A tryptophan sits on a helix of this target, with an arginine close behind it on the same helix and a second arginine on another helix nearby. The target is nicotinamidase-related amidase from Actinoplanes, and the binder is an antibody Fv, a heavy-chain and a light-chain variable domain. Every structure and every binding call here comes out of structure prediction; none is measured. Residues are counted straight along each chain, not by an antibody numbering scheme.

Target: MDALVLIDLQNWITRMPLSPRHGAEIAARCATLAADSRAAGVPVWFVRYLDGLGPGADPAAPRNRIVSGLEVRPDEPVVTKYGLGAFDGTPLAGRLRTAGVTHVVLAGIALSHGVGVTAREAAALGFRVTVLEDATTSLSAEGHRQAVQVLKGLVTVTSSASWGVSQVEHISEP

Starting binder: VH: EVQLVESGGGLVQPGGSLRLSCAASGFTSSIYYMHWVRQAPGKGLEWVAGIAGISGTTYYADSVKGRFTISADTSKNTAYLQMNSLRAEDTAVYYCARDEFEGGNVETYWGQGTLVTVSS VL: DIQMTQSPSSLSASVGDRVTITCRASQDIDGFLAWYQQKPGKAPKLLISWVDDLESGVPSRFSGSGSGTDFTLTISSLQPEDFATYYCQQSRLLPYTFGQGTKVEIK

In silico complex, binder last:
Amino acid sequence: MDALVLIDLQNWITRMPLSPRHGAEIAARCATLAADSRAAGVPVWFVRYLDGLGPGADPAAPRNRIVSGLEVRPDEPVVTKYGLGAFDGTPLAGRLRTAGVTHVVLAGIALSHGVGVTAREAAALGFRVTVLEDATTSLSAEGHRQAVQVLKGLVTVTSSASWGVSQVEHISEP
Amino acid sequence: EVQLVESGGGLVQPGGSLRLSCAASGFTSSIYYMHWVRQAPGKGLEWVAGIAGISGTTYYADSVKGRFTISADTSKNTAYLQMNSLRAEDTAVYYCARDEFEGGNVETYWGQGTLVTVSS
Amino acid sequence: DIQMTQSPSSLSASVGDRVTITCRASQDIDGFLAWYQQKPGKAPKLLISWVDDLESGVPSRFSGSGSGTDFTLTISSLQPEDFATYYCQQSRLLPYTFGQGTKVEIK
Repeated sequence: MDALVLIDLQNWITRMPLSPRHGAEIAARCATLAADSRAAGVPVWFVRYLDGLGPGADPAAPRNRIVSGLEVRPDEPVVTKYGLGAFDGTPLAGRLRTAGVTHVVLAGIALSHGVGVTAREAAALGFRVTVLEDATTSLSAEGHRQAVQVLKGLVTVTSSASWGVSQVEHISEP
Repeated sequence: EVQLVESGGGLVQPGGSLRLSCAASGFTSSIYYMHWVRQAPGKGLEWVAGIAGISGTTYYADSVKGRFTISADTSKNTAYLQMNSLRAEDTAVYYCARDEFEGGNVETYWGQGTLVTVSS
Repeated sequence: DIQMTQSPSSLSASVGDRVTITCRASQDIDGFLAWYQQKPGKAPKLLISWVDDLESGVPSRFSGSGSGTDFTLTISSLQPEDFATYYCQQSRLLPYTFGQGTKVEIK
């Protein structure tokens, strides 16, 4: 079973000067991916980053909230990570397996950091992994290109259009 | 330890040009925005232009688009605002501001401002 | 553009008073809200970011609250150094926009 796993689409992270794509662009693209996935019956999972103890650890703080445009549903999982990878030290792997997920489809911020690390972790744990490169961005264009090169040797790297063919056609068929 | 210093303000006639500089020192992050924000005498604050530190992508308020150009020289840690076709309504104190991104936090730093007067 | 409307435009208060300034955004700004203090001839000083995060060195008598489109700056017990003009600012969308300011004066 496929799951769309959206990484770190939080207010402060999308505000950063990201490249090759602006954070607002990635948030909007991931919102479309989430909506299309929901309509196609593909579960949507969210991962958020909290930077340790104190005020930076409060998930309710405005800077830490997932961008409102993603319209996170009450029945959609939100897993908190405190480091780069979404699996290490979190319940994500166990929860995905309990839900019957075997194929992790990744998007979000940043491909050169948390998304890329998460992709490698998921592959090492035995999941099929697809990264939707056009629904990611990084801290620099060069870091993004390097991350794409490394990940192509390890996981499937493709576009949201290539993965999402069944979503649009399933939704629009009479 | 961190500092932003604006320079290049002065008196200029309508239709003239002026270049402002903002020298940054003490900053360690490569993840930042630089902005110009102006304040006309007795008025509020107006954002004018911004540049992303990594990509060099530029952004402008509609009131200055086509007349002002923001740029940066990373080797000198300096941002510039080239102001052409100046008008009386461009008279303001021009502040340089920097949004610094570090460790999950955003810090905003301001320079002292430089006065631009556009008058015949 | 996102318009930011402050209320009141000015107020007079005494040392020790509780002061409340409101700011309304023309659309939801997702908590991308800052408060600045400005004294004559000086650059704006950041007091609060992200609605309620006090900047380092800002006294605890300052607090922020609000969500969506409606935000409030509160000074619980006004001090002599707090007489200044206060601005809210959104950073949700470019162009970043400021409220018109609230001047707090000695009664």

The tryptophan is the target's W12, and the arginines are its R15 and R63. In the starting model, heavy-chain D99 forms a salt bridge with the target's R15, light-chain D53 forms one with the target's R63, and light-chain W50 lies across W12. Heavy-chain I31, Y33 and F101 cover the target's M16 and P17. Each step makes one replacement in the best design so far.

I'm tempted to drop heavy-chain G104S, in CDR-H3, from the panel. Would that mean missing a better binder?

Prediction: Yes, keep it; it is predicted to bind better than the start, and it is carried forward. G104 only grazes the target's W12, D51 and R63. S104 rests against W12, its side chain hydrogen-bonds to D51, and its backbone hydrogen-bonds to D51 and R63. Heavy-chain Y33 also gains a hydrogen bond to the backbone of the target's R15. Serine's hydroxyl, which glycine lacks, probably helps beside the charged D51.

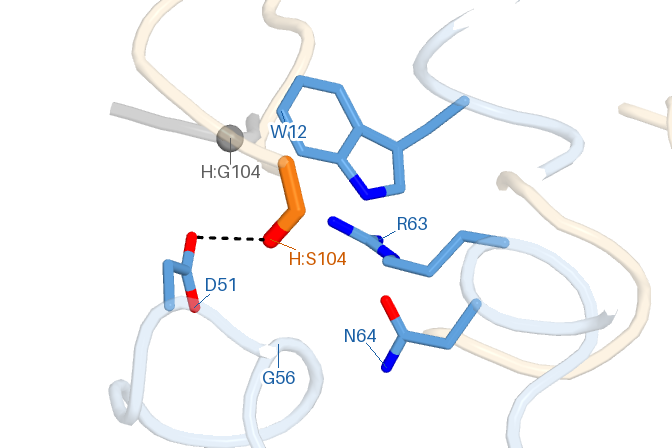
Heavy-chain G104S, with the old side chain in gray, the new one in orange and target residues W12, D51, G56, R63 and N64 in blue. These views use one predicted model apiece and draw its polar contacts as dashes; the text counts only contacts that most of the models share.

Before I put light-chain W50H, in CDR-L2, on the order sheet, tell me: does it hurt binding to the target?

Prediction: No, it is essentially neutral, so the best design so far keeps W50. The tryptophan covers the target's N11, W12, P62 and R63; the smaller histidine keeps only R63. The salt bridge between heavy-chain D99 and the target's R15 also disappears, as do two light-chain D30 hydrogen bonds, while heavy-chain I31 and light-chain D30 and F32 gain packing contacts. The contacts alone don't explain why so much change costs so little.

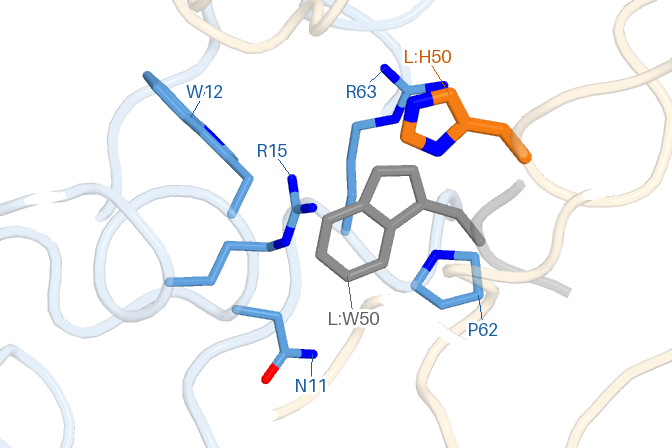
Light-chain W50H, shown with target residues N11, W12, R15, P62 and R63.

Is light-chain D53E, also in CDR-L2, harmful or helpful to the complex with the target?

Prediction: Neither; it is modelled as roughly neutral, and D53 stays. Aspartate forms a salt bridge with the target's R63. Glutamate keeps that bridge and adds contact with the target's P55. Both side chains carry a negative charge, which likely explains why the exchange matters little.

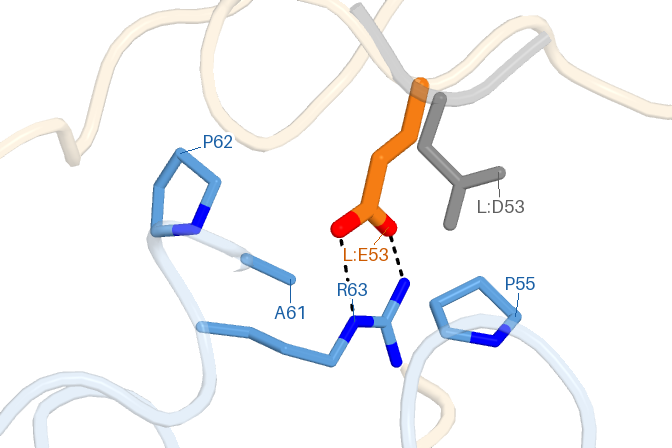
Light-chain D53E, shown with target residues P55, A61, P62 and R63.

I'm planning to introduce heavy-chain F101L, in CDR-H3. What happens to binding?

Prediction: Binding decreases, and by a large margin, so F101 stays. The phenylalanine lies against the target's R15, M16 and P17. With leucine, the model doesn't settle on a trustworthy placement, so its contacts can't be read. Leucine is also nonpolar but has no aromatic ring, and that loss may be what matters.

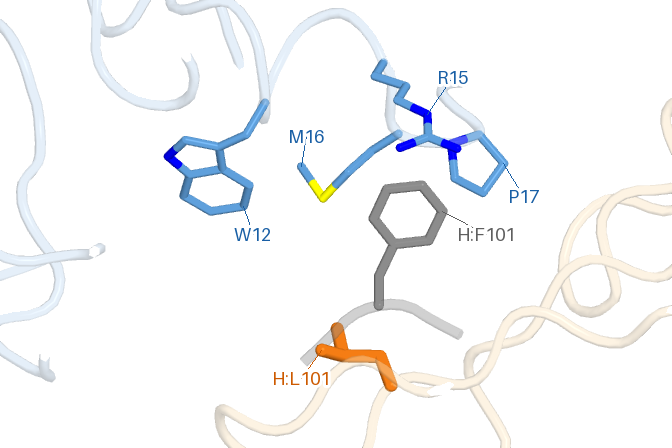
Heavy-chain F101L, with the variant laid onto the earlier design's pose, beside target residues W12, R15, M16 and P17.

In what direction, if any, would heavy-chain S104P move binding to the target?

Prediction: Downward, and far; the best design so far keeps the serine it gained at this position. Proline still touches the target's W12 and now R63 as well, but all of S104's hydrogen bonds to D51 and R63 are gone. Heavy-chain I31 picks up contact with the target's M16, which evidently doesn't compensate. Proline has no hydroxyl and a stiffer backbone, a likely reason those bonds vanish.

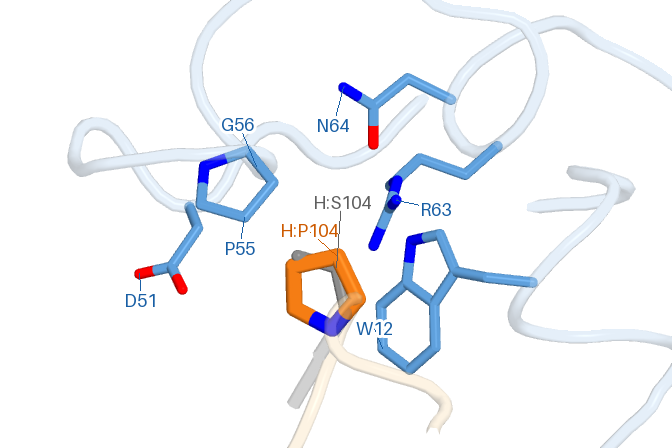
Heavy-chain S104P, shown with target residues W12, D51, P55, G56, R63 and N64.

I'm tempted to drop light-chain L94Q, in CDR-L3, from the panel. Would that mean missing a better binder?

Prediction: No, it is expected to bind about the same, and L94 is retained. The leucine merely grazes the target's H22, and the glutamine makes no lasting contact at all. Heavy-chain Y59 gains a hydrogen bond to H22. A position with so little contact probably has little to lose.

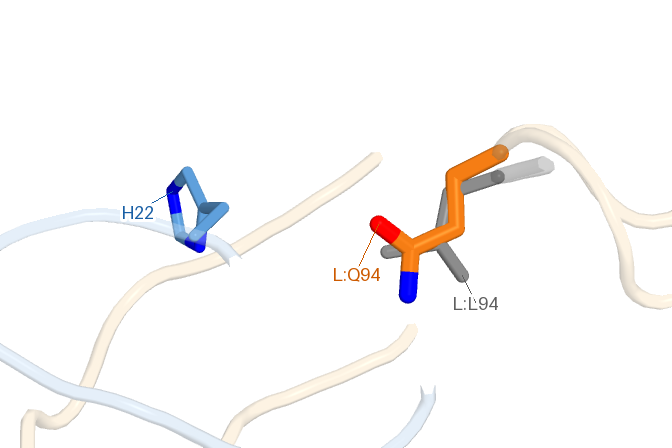
Light-chain L94Q, shown with target residue H22.

Before I put heavy-chain I54V, in CDR-H2, on the order sheet, tell me: does it hurt binding to the target?

Prediction: No, it is computed to be essentially neutral; I54 remains. Isoleucine and valine both rest against the target's S140. The two are nonpolar and differ only slightly in size, which fits the small effect.

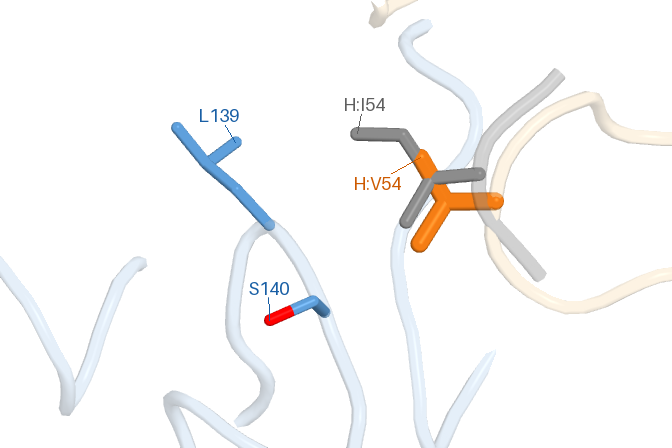
Heavy-chain I54V, shown with target residues L139 and S140.

Is light-chain D53N harmful or helpful to the complex with the target?

Prediction: Neither; it is predicted to be roughly neutral, and the best design so far is unchanged. The aspartate's salt bridge with the target's R63 becomes a hydrogen bond from the uncharged asparagine. Heavy-chain I31 also gains contact with the target's M16. Asparagine is still polar enough to pair with an arginine, which may be sufficient here.

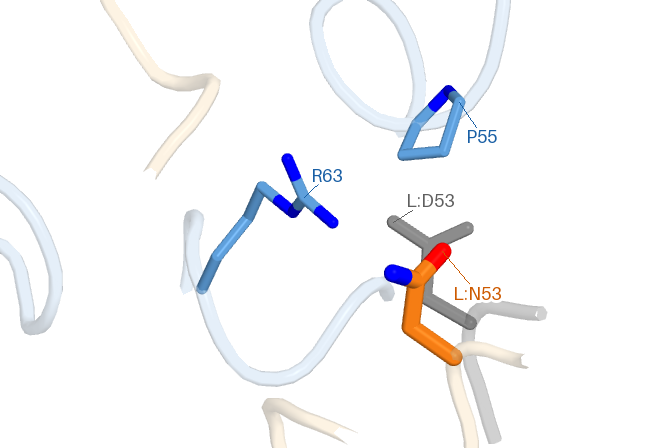
Light-chain D53N, shown with target residues P55 and R63.

I'm planning to introduce light-chain D30E, in CDR-L1. What happens to binding?

Prediction: Binding stays put in the model, and D30 is kept. Aspartate bonds to the side chain and backbone of the target's S68, and its own backbone bonds to N11. Glutamate holds on to the S68 side chain and its packing there, but loses the other two bonds. Heavy-chain T57 and Y59 gain contacts with the target's H22. The shared negative charge may preserve what counts.

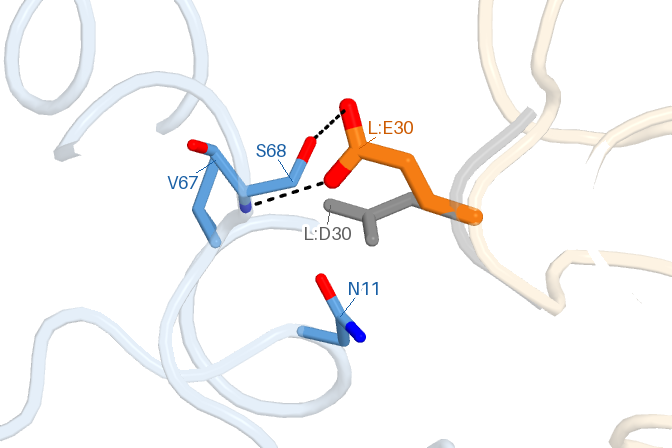
Light-chain D30E, shown with target residues N11, V67 and S68.

In what direction, if any, would light-chain W50Y move binding to the target?

Prediction: No direction; binding is expected to stay put, and W50 remains. Tyrosine, like the histidine tried here earlier, touches only the target's R63, giving up N11, W12 and P62. Light-chain D30 loses its hydrogen bonds to N11 and S68, while heavy-chain I31 gains contact with M16. Again, the contacts don't account for the lack of a penalty.

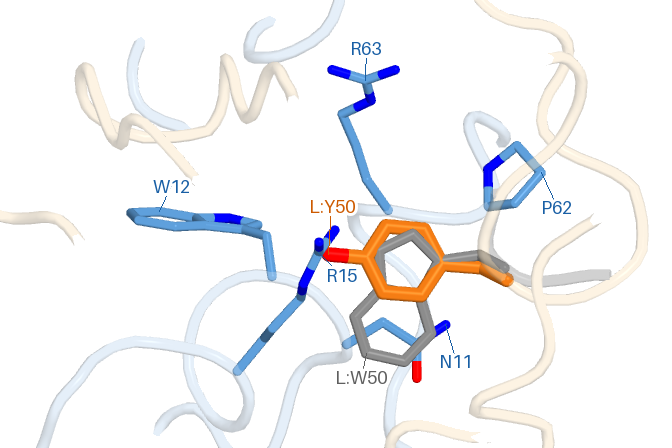
Light-chain W50Y, with the old binder laid onto the new pose, beside target residues N11, W12, R15, P62 and R63.

I'm tempted to drop heavy-chain G103V, in CDR-H3, from the panel. Would that mean missing a better binder?

Prediction: No, drop it; predicted binding declines sharply, and G103 stays. The glycine just brushes the target's W12 and D51. Valine presses against Y49 and D51, yet neighboring S104 loses its backbone hydrogen bond to D51. Heavy-chain Y33 loses its bond to the R15 backbone and I54 its contact with S140, while I31 gains M16. Valine's added bulk probably disturbs a tight spot.

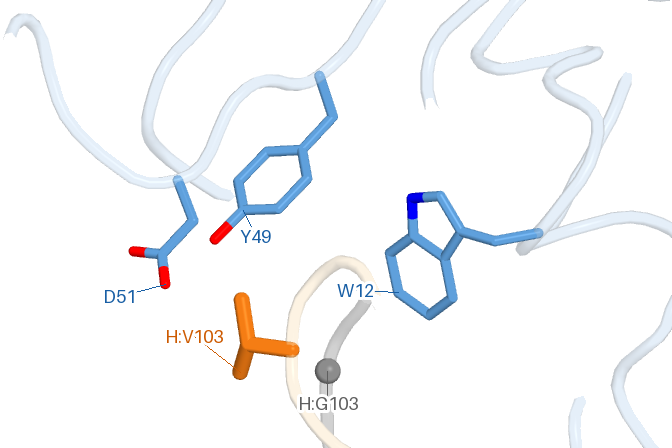
Heavy-chain G103V, shown with target residues W12, Y49 and D51.

Before I put light-chain S91G, in CDR-L3, on the order sheet, tell me: does it hurt binding to the target?

Prediction: Yes, binding is predicted to suffer, so S91 is retained. Serine and glycine alike make only slight contact with the target's R15, and no other contact changes. The modelled contacts therefore leave the decline unexplained.

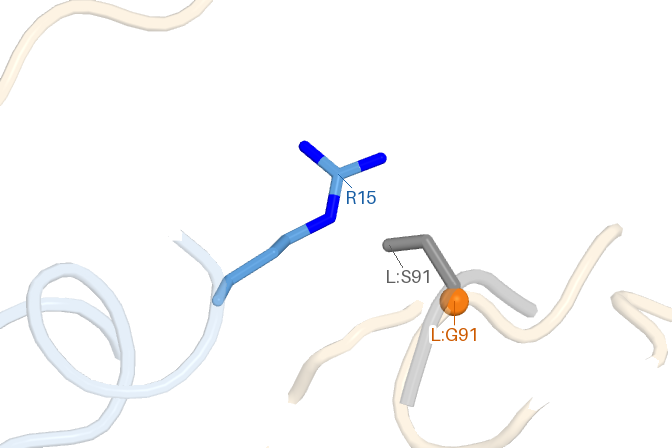
Light-chain S91G, shown with target residue R15.

Is heavy-chain S104D harmful or helpful to the complex with the target?

Prediction: Harmful, by the model's reckoning, and S104 holds its place. Aspartate keeps the contact with the target's W12 and the backbone hydrogen bonds to D51 and R63, and it adds a salt bridge with R63. It loses serine's side-chain bond to D51, and heavy-chain Y33 loses its bond to the R15 backbone. Placing a negative charge against the negative D51 is a likely cost.

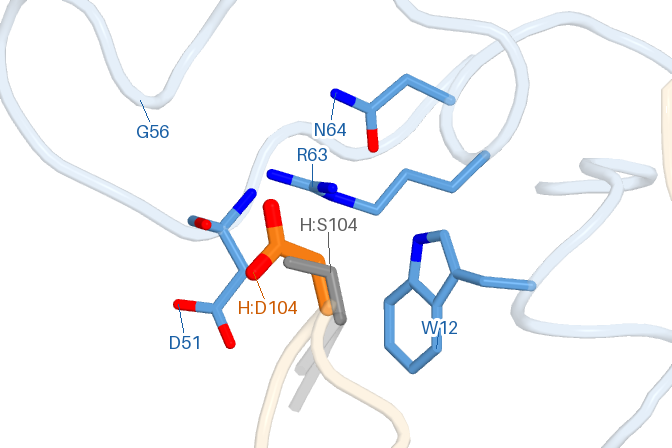
Heavy-chain S104D, shown with target residues W12, D51, G56, R63 and N64.

I'm planning to introduce heavy-chain S55A, in CDR-H2. What happens to binding?

Prediction: Binding stays put in the computed ranking, and S55 stays too. Both side chains only skim the target's S19, though heavy-chain I54 loses its contact with S140. Serine and alanine are both small, so a small effect is reasonable.

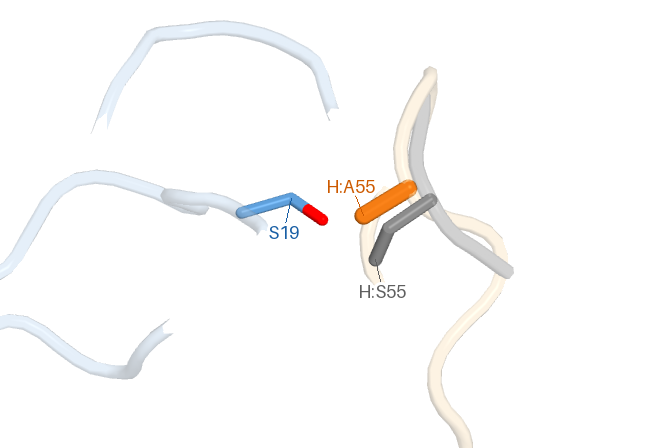
Heavy-chain S55A, shown with target residue S19.

In what direction, if any, would heavy-chain Y33W, in CDR-H1, move binding to the target?

Prediction: Upward; the model ranks it better, and W33 joins S104 in the best design so far. Tyrosine touches the target's M16 and P17 and hydrogen-bonds to the backbone of R15 and M16. Tryptophan keeps both packing contacts and the R15 bond, and reaches H22 too. Heavy-chain A52 gains P17, I54 loses S140, and light-chain D28 and D30 rearrange their bonds to N11 and S68. The larger aromatic surface probably helps.

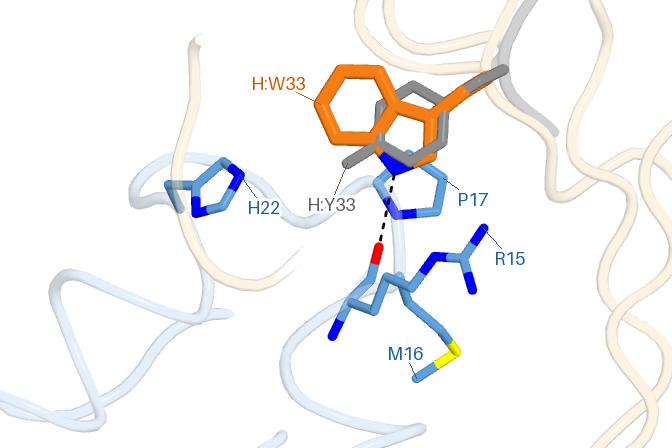
Heavy-chain Y33W, shown with target residues R15, M16, P17 and H22.

I'm tempted to drop heavy-chain F101Y from the panel. Would that mean missing a better binder?

Prediction: No, drop it; binding is expected to decline, and F101 remains. Tyrosine still covers the target's M16 and P17, and trades its packing against R15 for hydrogen bonds to that residue's side chain and backbone. Light-chain D30 loses a salt bridge with R65 amid other shifts in the light chain. The added hydroxyl perhaps makes the ring too polar for this spot.

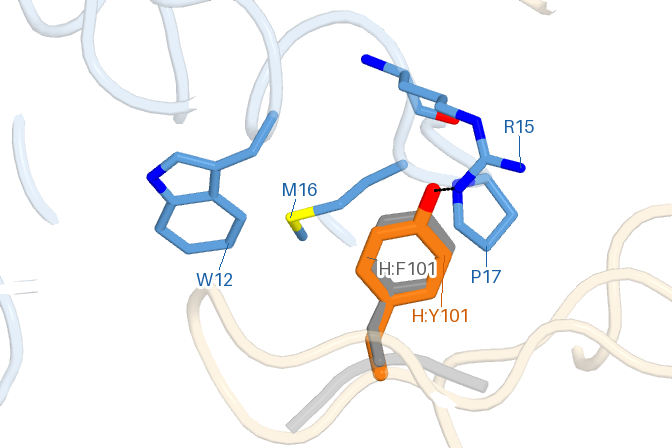
Heavy-chain F101Y, shown with target residues W12, R15, M16 and P17.

Before I put light-chain G31Y, in CDR-L1, on the order sheet, tell me: does it hurt binding to the target?

Prediction: No, it is actually predicted to help, and Y31 is carried forward. Glycine only grazes the target's N11 and P62. Tyrosine lies against P62 and R65 and hydrogen-bonds to R65. Light-chain D30 regains a bond to S68, while D28 loses its own and heavy-chain Y59 lets go of H22. A ring with a hydroxyl offers both packing and polarity where glycine has no side chain, a plausible source of the gain.

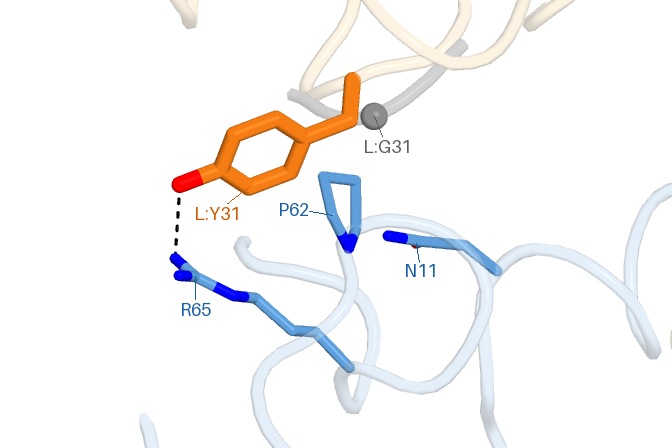
Light-chain G31Y, shown with target residues N11, P62 and R65.

The overall best design carries heavy-chain G104S and Y33W and light-chain G31Y, and it is predicted to bind far better than the start.

Final binder: VH: EVQLVESGGGLVQPGGSLRLSCAASGFTSSIYWMHWVRQAPGKGLEWVAGIAGISGTTYYADSVKGRFTISADTSKNTAYLQMNSLRAEDTAVYYCARDEFEGSNVETYWGQGTLVTVSS VL: DIQMTQSPSSLSASVGDRVTITCRASQDIDYFLAWYQQKPGKAPKLLISWVDDLESGVPSRFSGSGSGTDFTLTISSLQPEDFATYYCQQSRLLPYTFGQGTKVEIK

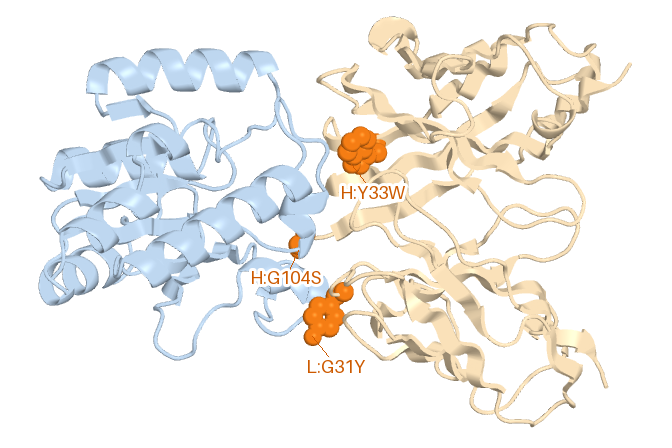
The whole final complex, with the target in pale blue, the binder in pale orange and the side chains that differ from the start as orange spheres.

What does this target want from a binder? The predictions favor a small, hydroxyl-bearing serine at heavy-chain 104, facing the target's W12, D51 and R63; proline and aspartate both fare worse there. They favor leaving heavy-chain 103 as glycine, since valine is costly. Against M16 and P17, they favor a broad aromatic at heavy-chain 33 and plain phenylalanine at 101, where neither leucine nor tyrosine substitutes well. At light-chain 31, tyrosine suits P62 and R65. Serine at light-chain 91 is worth keeping, though the reason is unclear.

Other positions look forgiving: light-chain 30, 50, 53 and 94 and heavy-chain 54 and 55 each accept the replacements tried. Those trials precede Y33W and G31Y, so that tolerance may not carry over fully. The salt bridge from heavy-chain D99 to R15 persists in the final model, but D99 itself is never replaced, so its importance remains open.